User: My target is cytidylate kinase from Alphaproteobacteria: MKPIIITIDGEAASGKGTIAKFIKKEFNFFHIDSGMYYRKIAKIIIEKKIVLNKKKEISDFIEKYKKIDFTNNKSLRSLKISKKSSEIAKIKKIRNLINLNQKRLVKANLKKYPGFVIDGRDIGSVVFKNADIKLYINTNQKIRAKRRYKELIDRGERIIYSNVLNEIKIRDEKDKNRKYSPLIIPENAIIIDNSCNLQNTKKLIKNLIIKKLSNKSKNANKYRKK

My starting nanobody is: QVQLQESGGGLVQAGGSLRVSCAASGRIGEPYGTAWFRQAPGKEREFLAAMSESDFTHYGDSVRGRFTISRDYAKNSVDLQLDGLRPEDTAVYYCAASDVPFVSALSDLFDYWGQGTQVTVSS

Predicted complex (target, then binder):
């Protein structure tokens, strides 16, 4: 049977990663965190003081780092790495490198898992346009800022709330206004309002996925045009 | 058991406007999402607009800018304002709802449907 592909798109700190991990646990899906790819590249750029201002510099970076190990590393969630990842997400060749690696990872694991859940910002609109289920997580900007602020404080960052709120606003504008792969609601997406209780959102998403898969099975087996 | 009732349809000249309303009777679980669809004879059901419980809205491409979804708290209804009507907008307009707080263009995800209200646009 062909594996199921689920995409989860949404704004920064919308809760899509937590939801993706929940789906991984409930359905034994392979989880790809698209944002970690950008953060890993951002960390390399920061640590090695790489400059990516010209087409040749970008091309040389792509060639040198085309086989980046994307396993989880420490310190990928800092404010500095988050800001850099947002900057490099505008670079088309960087996006293409990451998209290619995500597709390769799915292909390499097709026989190991009943499905895949990929969370990001353009997964359902660009990377996996034909995914079986496309989720878009809508969360109030103020709530997203509070969630990010708590994360940073818990990590020991010295930050004030207004700076975090401003960073969220800037990131939302960058994601929505990118020329390449803007943050948009994918065609045929299921939009989930995650502005309230995240625990309740997990339960509702589980039931929605079961319902969607049940309806897909009925349509494939019984529904026939003409 | 939830029952949805559409109202406000009718006959209108091209370029005119109508307002269709969706009222729920009985108990809808909280939170829930509400959507408007239409279906012309011989055509597939078409998504028009949806509104979440928190008033997030989403519109189908063919009606963006002409149709406006809104909530009337006094009547406990979700309404669709139809402006700039054209003969090709002639259809039965359906309200749909689900116990899940989502907004979707996919009609098979909605559990509750109204009987529909006819909108006819003459040239």
């Amino acid at each position: 049977m062909k594996p199921i592909i689920i995409t989860i798109d949404g704004e920064a700190a919308s809760g899509k990663g937590t939801i993706a991990k929940f789906i991984k646990k409930e359905f034994n899906f392979f989880h790809i965190d698209s944002g970690m790819y950008y953060r890993k590249i951002a960390k390399i750029i920061i640590e090695k003081k790489i400059v990516l201002n010209k087409k040749k510099e970008i091309s040389d970076f792509i060639e040198k780092y085309k086989k980046i190990d994307f396993t989880n590393n420490k310190s990928l969630r800092s404010l500095k790495i988050s800001k850099k990842s947002s900057e490099i997400a505008k670079i088309k060749k960087i996006r293409n490198l990451i998209n290619l690696n995500q597709k390769r990872l799915v292909k390499a694991n097709l026989k190991k898992y009943p499905g895949f859940v990929i969370d990001g910002r353009d997964i359902g609109s660009v990377v996996f346009k034909n995914a079986d289920i496309k989720l878009y997580i809508n969360t109030n900007q103020k709530i997203r800022a509070k969630r990010r602020y708590k994360e940073l404080i818990d990590r020991g960052e010295r930050i004030i709330y207004s700076n975090v709120l401003n960073e969220i606003k800037i990131r939302d504008e960058k994601d929505k206004n990118r020329k390449y792969s803007p943050l948009i609601i994918p065609e045929n997406a299921i939009i989930i309002d995650n502005s309230c209780n995240l625990q309740n959102t997990k339960k509702l998403i589980k039931n929605l996925i079961i319902k969607k898969l049940s309806n897909k099975s009925k349509n494939a087996n019984k529904y026939r045009k003409k | 058991q939830v029952q949805l009732q559409e109202s406000g349809g009718g006959l209108v000249q091209a370029g005119g406007s109508l307002r269709v309303s969706c009222a729920a009777s009985g108990r809808i679980g909280e939170p829930y999402g509400t959507a408007w669809f239409r279906q012309a004879p011989g055509k597939e059901r078409e998504f028009l607009a949806a509104m979440s419980e928190s008033d997030f809205t989403h519109y189908g491409d063919s009606v963006r800018g002409r149709f406006t979804i809104s909530r009337d708290y006094a009547k406990n209804s979700v309404d669709l304002q139809l402006d700039g009507l054209r003969p090709e907008d002639t259809a039965v307009y359906y309200c749909a709802a689900s116990d899940v707080p989502f907004v979707s263009a996919l009609s098979d995800l909605f559990d509750y449907w109204g009987q529909g209200t006819q909108v006819t646009v003459s040239s």

Where do they meet?

Advisor: The site centers on the target's Ile190 to Asp193 strand, nearby loops, and a helix bearing Leu204 and Leu208. The binder's CDR3 pairs with the strand and covers those leucines, while CDR2 reaches target Asn138, Ile191 and Asp193. Every structure and binding outcome here is computed rather than measured.

Numbering runs sequentially along each chain, without an antibody scheme. Every residue mentioned above 123 belongs to the target, and the rest to the binder. Each candidate modifies the template, meaning the best design so far.

User: Is predicted binding stronger or weaker with D55G+V100A?

Advisor: Stronger, so this becomes the template. Position 55 in CDR2 has no steady target contact as aspartate or glycine. In CDR3, Ala100 rests on target Leu204 as valine does, so a methyl group appears sufficient there. The contacts don't explain the gain, and neither change can be credited alone.

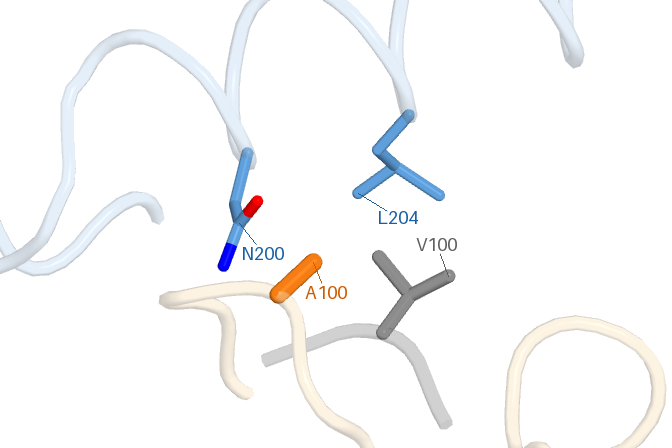
V100A beside target Asn200 and Leu204, with the old side chain gray, the new one orange and target residues blue. The close-ups each come from a single predicted structure, whose polar contacts are dashed; the text counts only contacts that most of the models share.

User: Describe the predicted binding consequence of F56L.

Advisor: None. Leucine keeps this CDR2 position's contacts with target Asn138 and Ile191 and adds Asp193, suggesting that a nonaromatic hydrophobic side chain can serve too. The template keeps Phe56.

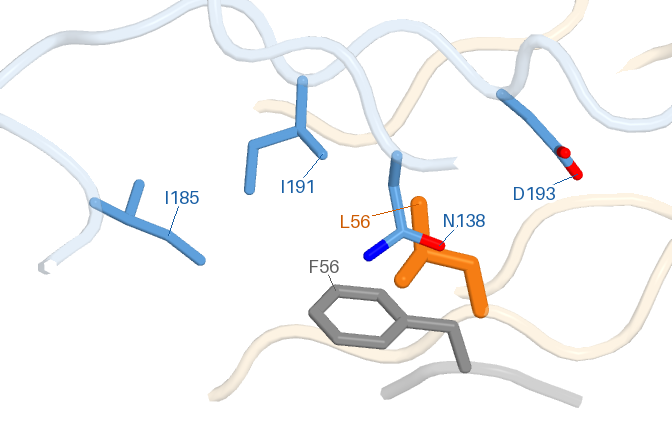
F56L with target Asn138, Ile185, Ile191 and Asp193.

User: Is D99P+S104D worth synthesizing for tighter binding?

Advisor: No, it is predicted to bind worse. In the template's CDR3, Asp99 has no steady partner and Ser104 lies against target Ile190. The candidate cannot be placed reliably, so explanations are tentative: proline may restrict the loop, or aspartate's charge may suit that hydrophobic neighbor poorly.

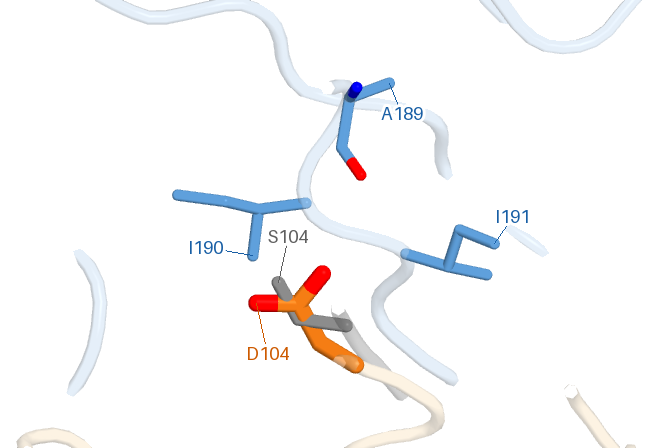
S104D with target Ala189, Ile190 and Ile191.

User: Is E53D+P101T a stronger binder?

Advisor: No, it is expected to bind about as well, and the template stays. Position 53 in CDR2 makes no lasting contact either way. In CDR3, Pro101 has a backbone hydrogen bond with target Asp193 and touches Asn200, whereas threonine holds neither. The contacts don't explain why that loss is tolerated.

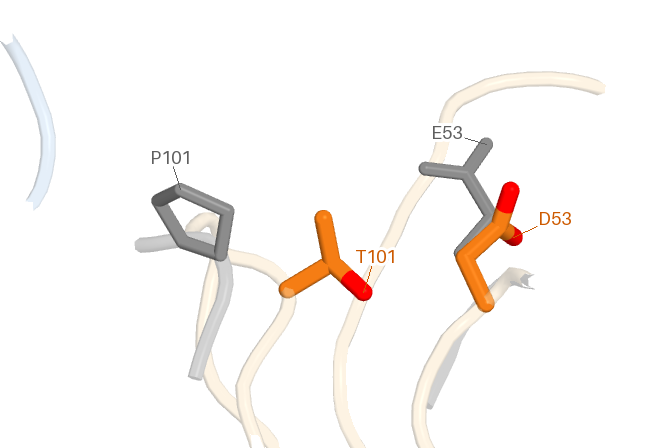
E53D+P101T, with the old binder laid onto the new pose and no target residue close enough to draw.

User: Verdict on H58Y+V103M?

Advisor: Beneficial in the prediction, and both changes enter the template. Tyr58 in CDR2 covers target Ile185 and Ile191, as histidine does. Met103 in CDR3 retains valine's packing and backbone hydrogen bond with Ile191. Binder Phe56 also trades Ile191 for target Thr139 and Asp193. The larger side chains may cover the isoleucines better, though their contributions can't be separated.

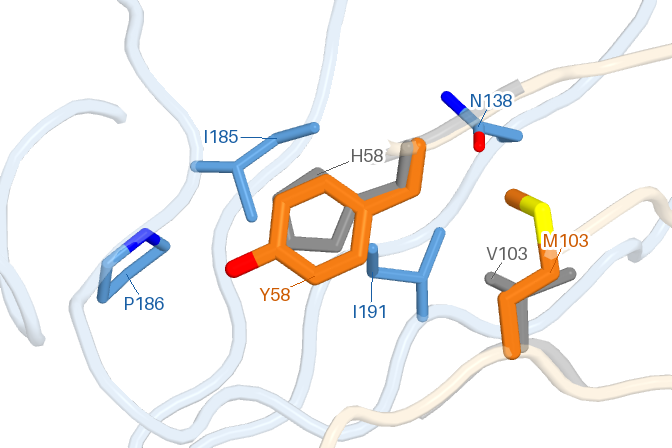
H58Y+V103M with target Asn138, Ile185, Pro186 and Ile191.

User: Does P101A compromise binding relative to the template?

Advisor: No, it is a large predicted improvement and is carried forward. Ala101 keeps the backbone bond with target Asp193 and replaces proline's packing against Asn200 and Thr201 with a backbone hydrogen bond to Thr201. Unlike proline, alanine has a backbone NH to donate, which may contribute. Binder Ala100 now reaches target Asn200 and Thr201, and Pro31 in CDR1 meets Asn197, suggesting a closer fit.

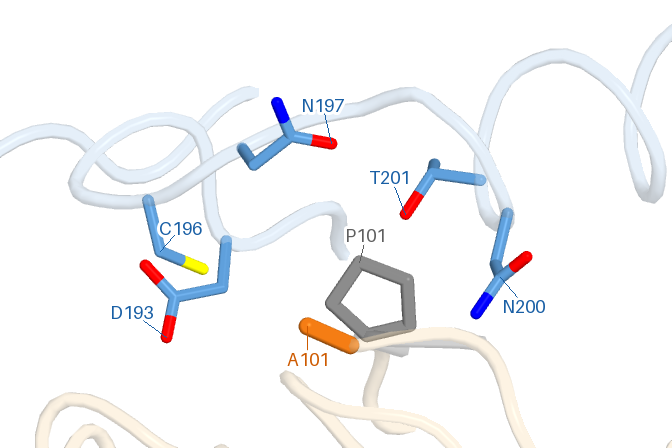
P101A with target Asp193, Cys196, Asn197, Asn200 and Thr201.

User: Pick the word for S54K's predicted binding: stronger or weaker?

Advisor: Weaker, by a lot. Ser54 in CDR2 hydrogen bonds to target Asp193 through both backbone and hydroxyl, while lysine only grazes Asp193 and Cys196. The pose shifts, and binder Ser52 loses its Asp193 bond too. An opposite charge apparently cannot replace these short, precisely placed donors.

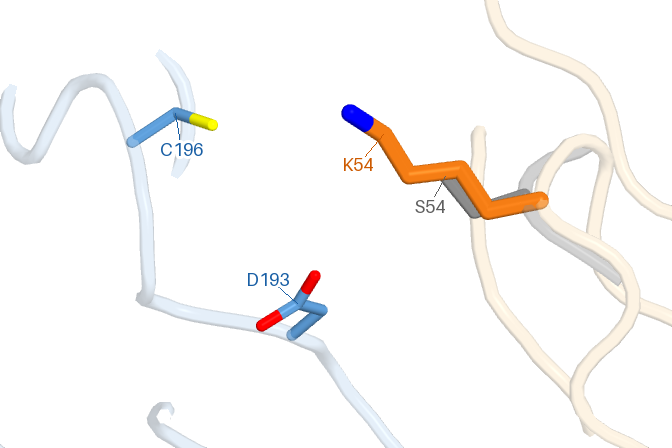
S54K with target Asp193 and Cys196, the old binder laid onto the new pose.

User: What does F102Y+L106V do to modelled binding?

Advisor: Decline, and a large one. In CDR3, Tyr102 keeps phenylalanine's contacts with target Ile190 and Leu204 and adds Leu208, while Val106 touches Asn188 as leucine does. Elsewhere, binder Pro31 leaves target Cys196 and Asn197, and Asp99 loses its backbone bond to Asn200. A hydroxyl in a hydrophobic patch may be costly, but either change could be responsible.

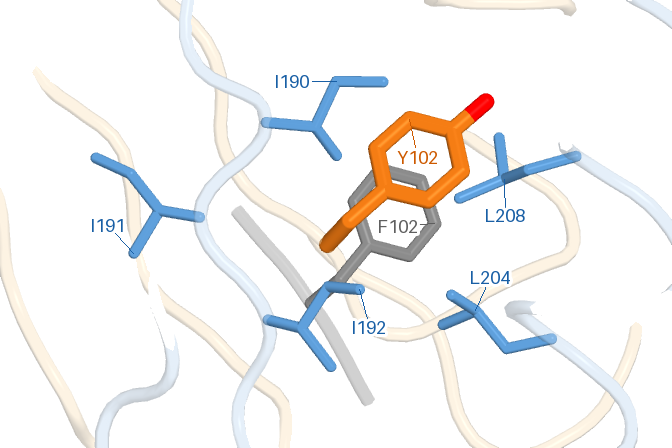
F102Y with target Ile190, Ile191, Ile192, Leu204 and Leu208.

User: Is G29D worth making if I want tighter binding?

Advisor: No, its computed binding is worse. Gly29 in CDR1 just brushes target Asn200. Aspartate finds no steady partner, and nearby Pro31 loses target Asn197. Glycine may permit a loop shape that aspartate disfavors.

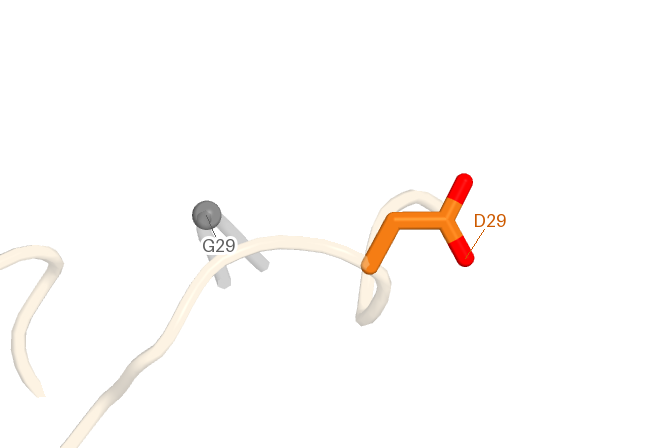
G29D, with the old binder overlaid on the new pose and no target residue near enough to show.

User: Does L106P make a stronger binder?

Advisor: No, a much weaker one is predicted. Leu106 lies against target Asn188, whereas proline meets Ile190. Binder Ser104 gains a backbone bond with target Ile191, but Ser54 loses its backbone bond to Asp193 and Pro31 loses both partners. Proline probably reshapes CDR3 at the other loops' expense.

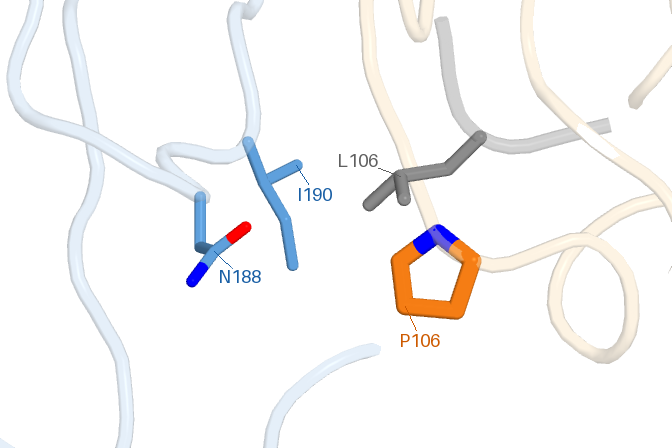
L106P with target Asn188 and Ile190.

User: Verdict on Y58L?

Advisor: Strongly detrimental, as modelled. Tyr58 spans target Ile185 and Ile191, but leucine reaches only Ile191, and binder Ala100 loses target Thr201. Histidine also spans both isoleucines, so a ring's shape and reach seem to matter more than hydrophobicity alone.

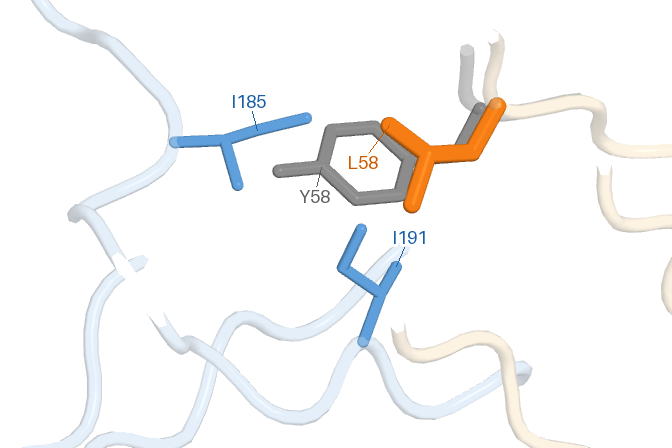
Y58L with target Ile185 and Ile191.

User: Does M103W compromise binding relative to the template?

Advisor: Yes, the predicted loss is large. Tryptophan preserves methionine's backbone bond and packing with target Ile191. New contacts appear, including a hydrogen bond from binder Tyr58 to target Asn138, but Pro31 loses Cys196 and Asn197, and Ala100 loses Thr201. Since valine and methionine both fit, the bulky indole may disturb how the loops sit.

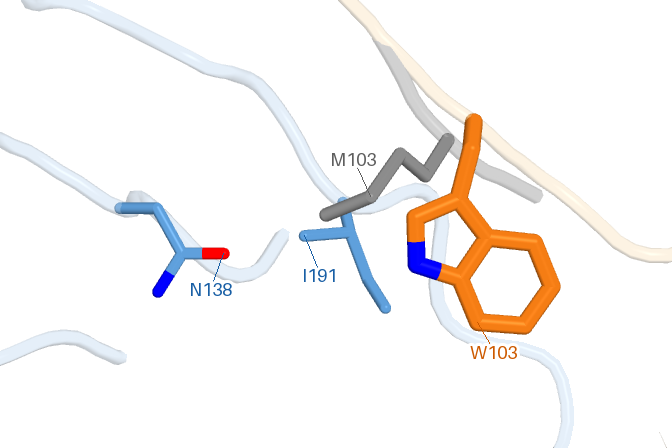
M103W with target Asn138 and Ile191.

User: Stronger or weaker with F102S?

Advisor: Far weaker in the prediction. Phe102 bridges target Ile190 on the strand and Leu204 on the helix. Serine only skims those two, Ile191 and Ile192, and the contacts of binder Pro31 and Asp99 disappear. A small polar side chain likely leaves this hydrophobic patch unfilled.

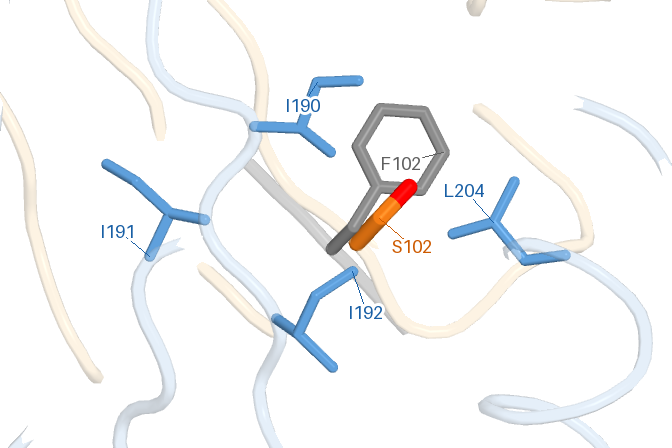
F102S with target Ile190, Ile191, Ile192 and Leu204.

User: Sum up the expected binding effect of P31Q+D99Y.

Advisor: A steep decline. Pro31 touches target Cys196 and Asn197, while glutamine retains only Cys196. Asp99's backbone bond to target Asn200 gives way to a glancing contact from tyrosine, and binder Ala100 loses Thr201. Altered loop shape is a plausible cause, though neither change is isolated.

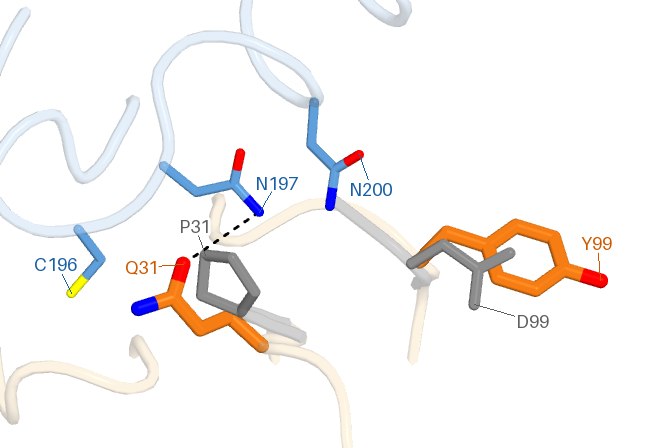
P31Q+D99Y with target Cys196, Asn197 and Asn200.

User: Would F102Y+L109T be worth synthesizing for affinity?

Advisor: No, it is predicted to bind far worse. Leu109 in CDR3 covers target Ile190 and Leu208, while threonine holds no steady contact. Tyr102 keeps the ring's contacts and adds target Ile192, yet binder Pro31 and Asp99 again lose their partners. Lost hydrophobic cover may contribute. Both candidates containing F102Y fare badly, which casts suspicion on tyrosine without proving it responsible.

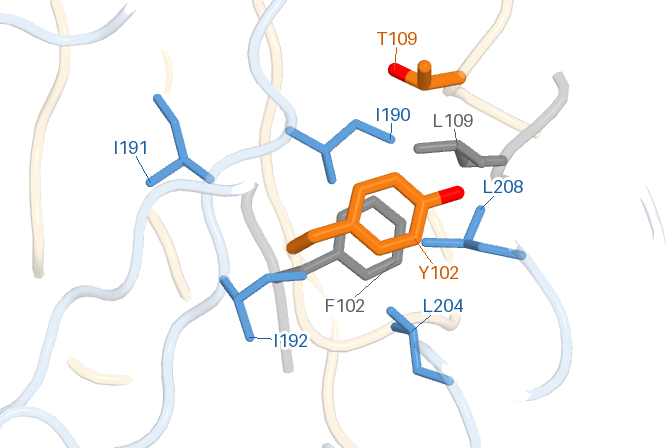
F102Y+L109T with target Ile190, Ile191, Ile192, Leu204 and Leu208.

User: Is S104I+L109F a stronger binder?

Advisor: No, its modelled binding is much weaker. Ser104's hydrogen bond to the backbone of target Ala189 is replaced by isoleucine packing against Ile190. Phe109 meets target Leu204 instead of Ile190 and Leu208. Binder Tyr58 gains a bond to Asn138, but Pro31 and Asp99 lose their contacts. Extra bulk at either position may displace CDR3.

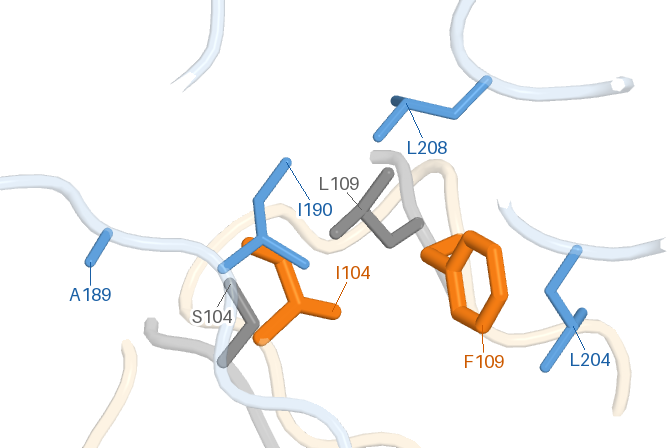
S104I+L109F with target Ala189, Ile190, Leu204 and Leu208.

User: Which design is best overall?

Advisor: The template carrying D55G+H58Y+V100A+P101A+V103M, which has a confidently modelled interface and is predicted to bind far better than the start.

Its sequence is: QVQLQESGGGLVQAGGSLRVSCAASGRIGEPYGTAWFRQAPGKEREFLAAMSESGFTYYGDSVRGRFTISRDYAKNSVDLQLDGLRPEDTAVYYCAASDAAFMSALSDLFDYWGQGTQVTVSS

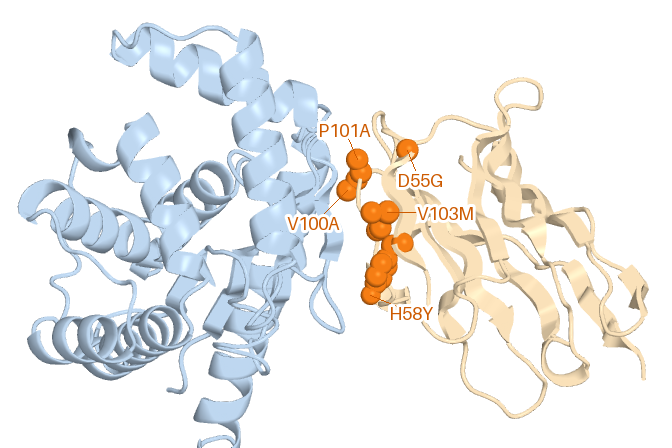
The whole final complex, with the target pale blue, the binder pale orange and side chains that differ from the start as orange spheres.

User: What does this target want from a binder?

Advisor: The predictions favor a CDR3 that pairs its backbone with the target strand, Ala101 with Asp193 and Met103 with Ile191. Alanine at 101 is the clearest single gain, and neighboring Ala100 fits against the helix. Hydrophobic Phe102 and Leu109 together cover target Ile190, Leu204 and Leu208, while Ser104 bonds to Ala189 and Leu106 rests on Asn188.

In CDR2, they favor small hydrogen bond donors at 52 and 54 for target Asp193, a ring at 58 across Ile185 and Ile191, and phenylalanine or leucine at 56. In CDR1, they favor keeping Gly29 and Pro31, whose proline contacts with target Cys196 and Asn197 vanish in many poorer candidates.

They disfavor aspartate at 29, lysine at 54, leucine at 58, serine at 102, tryptophan at 103 and proline at 106. Paired changes also suggest caution with tyrosine at 102 and with replacing residues 31, 99, 104 or 109. An added local contact often comes with weaker predicted binding when the other loops lose their hold.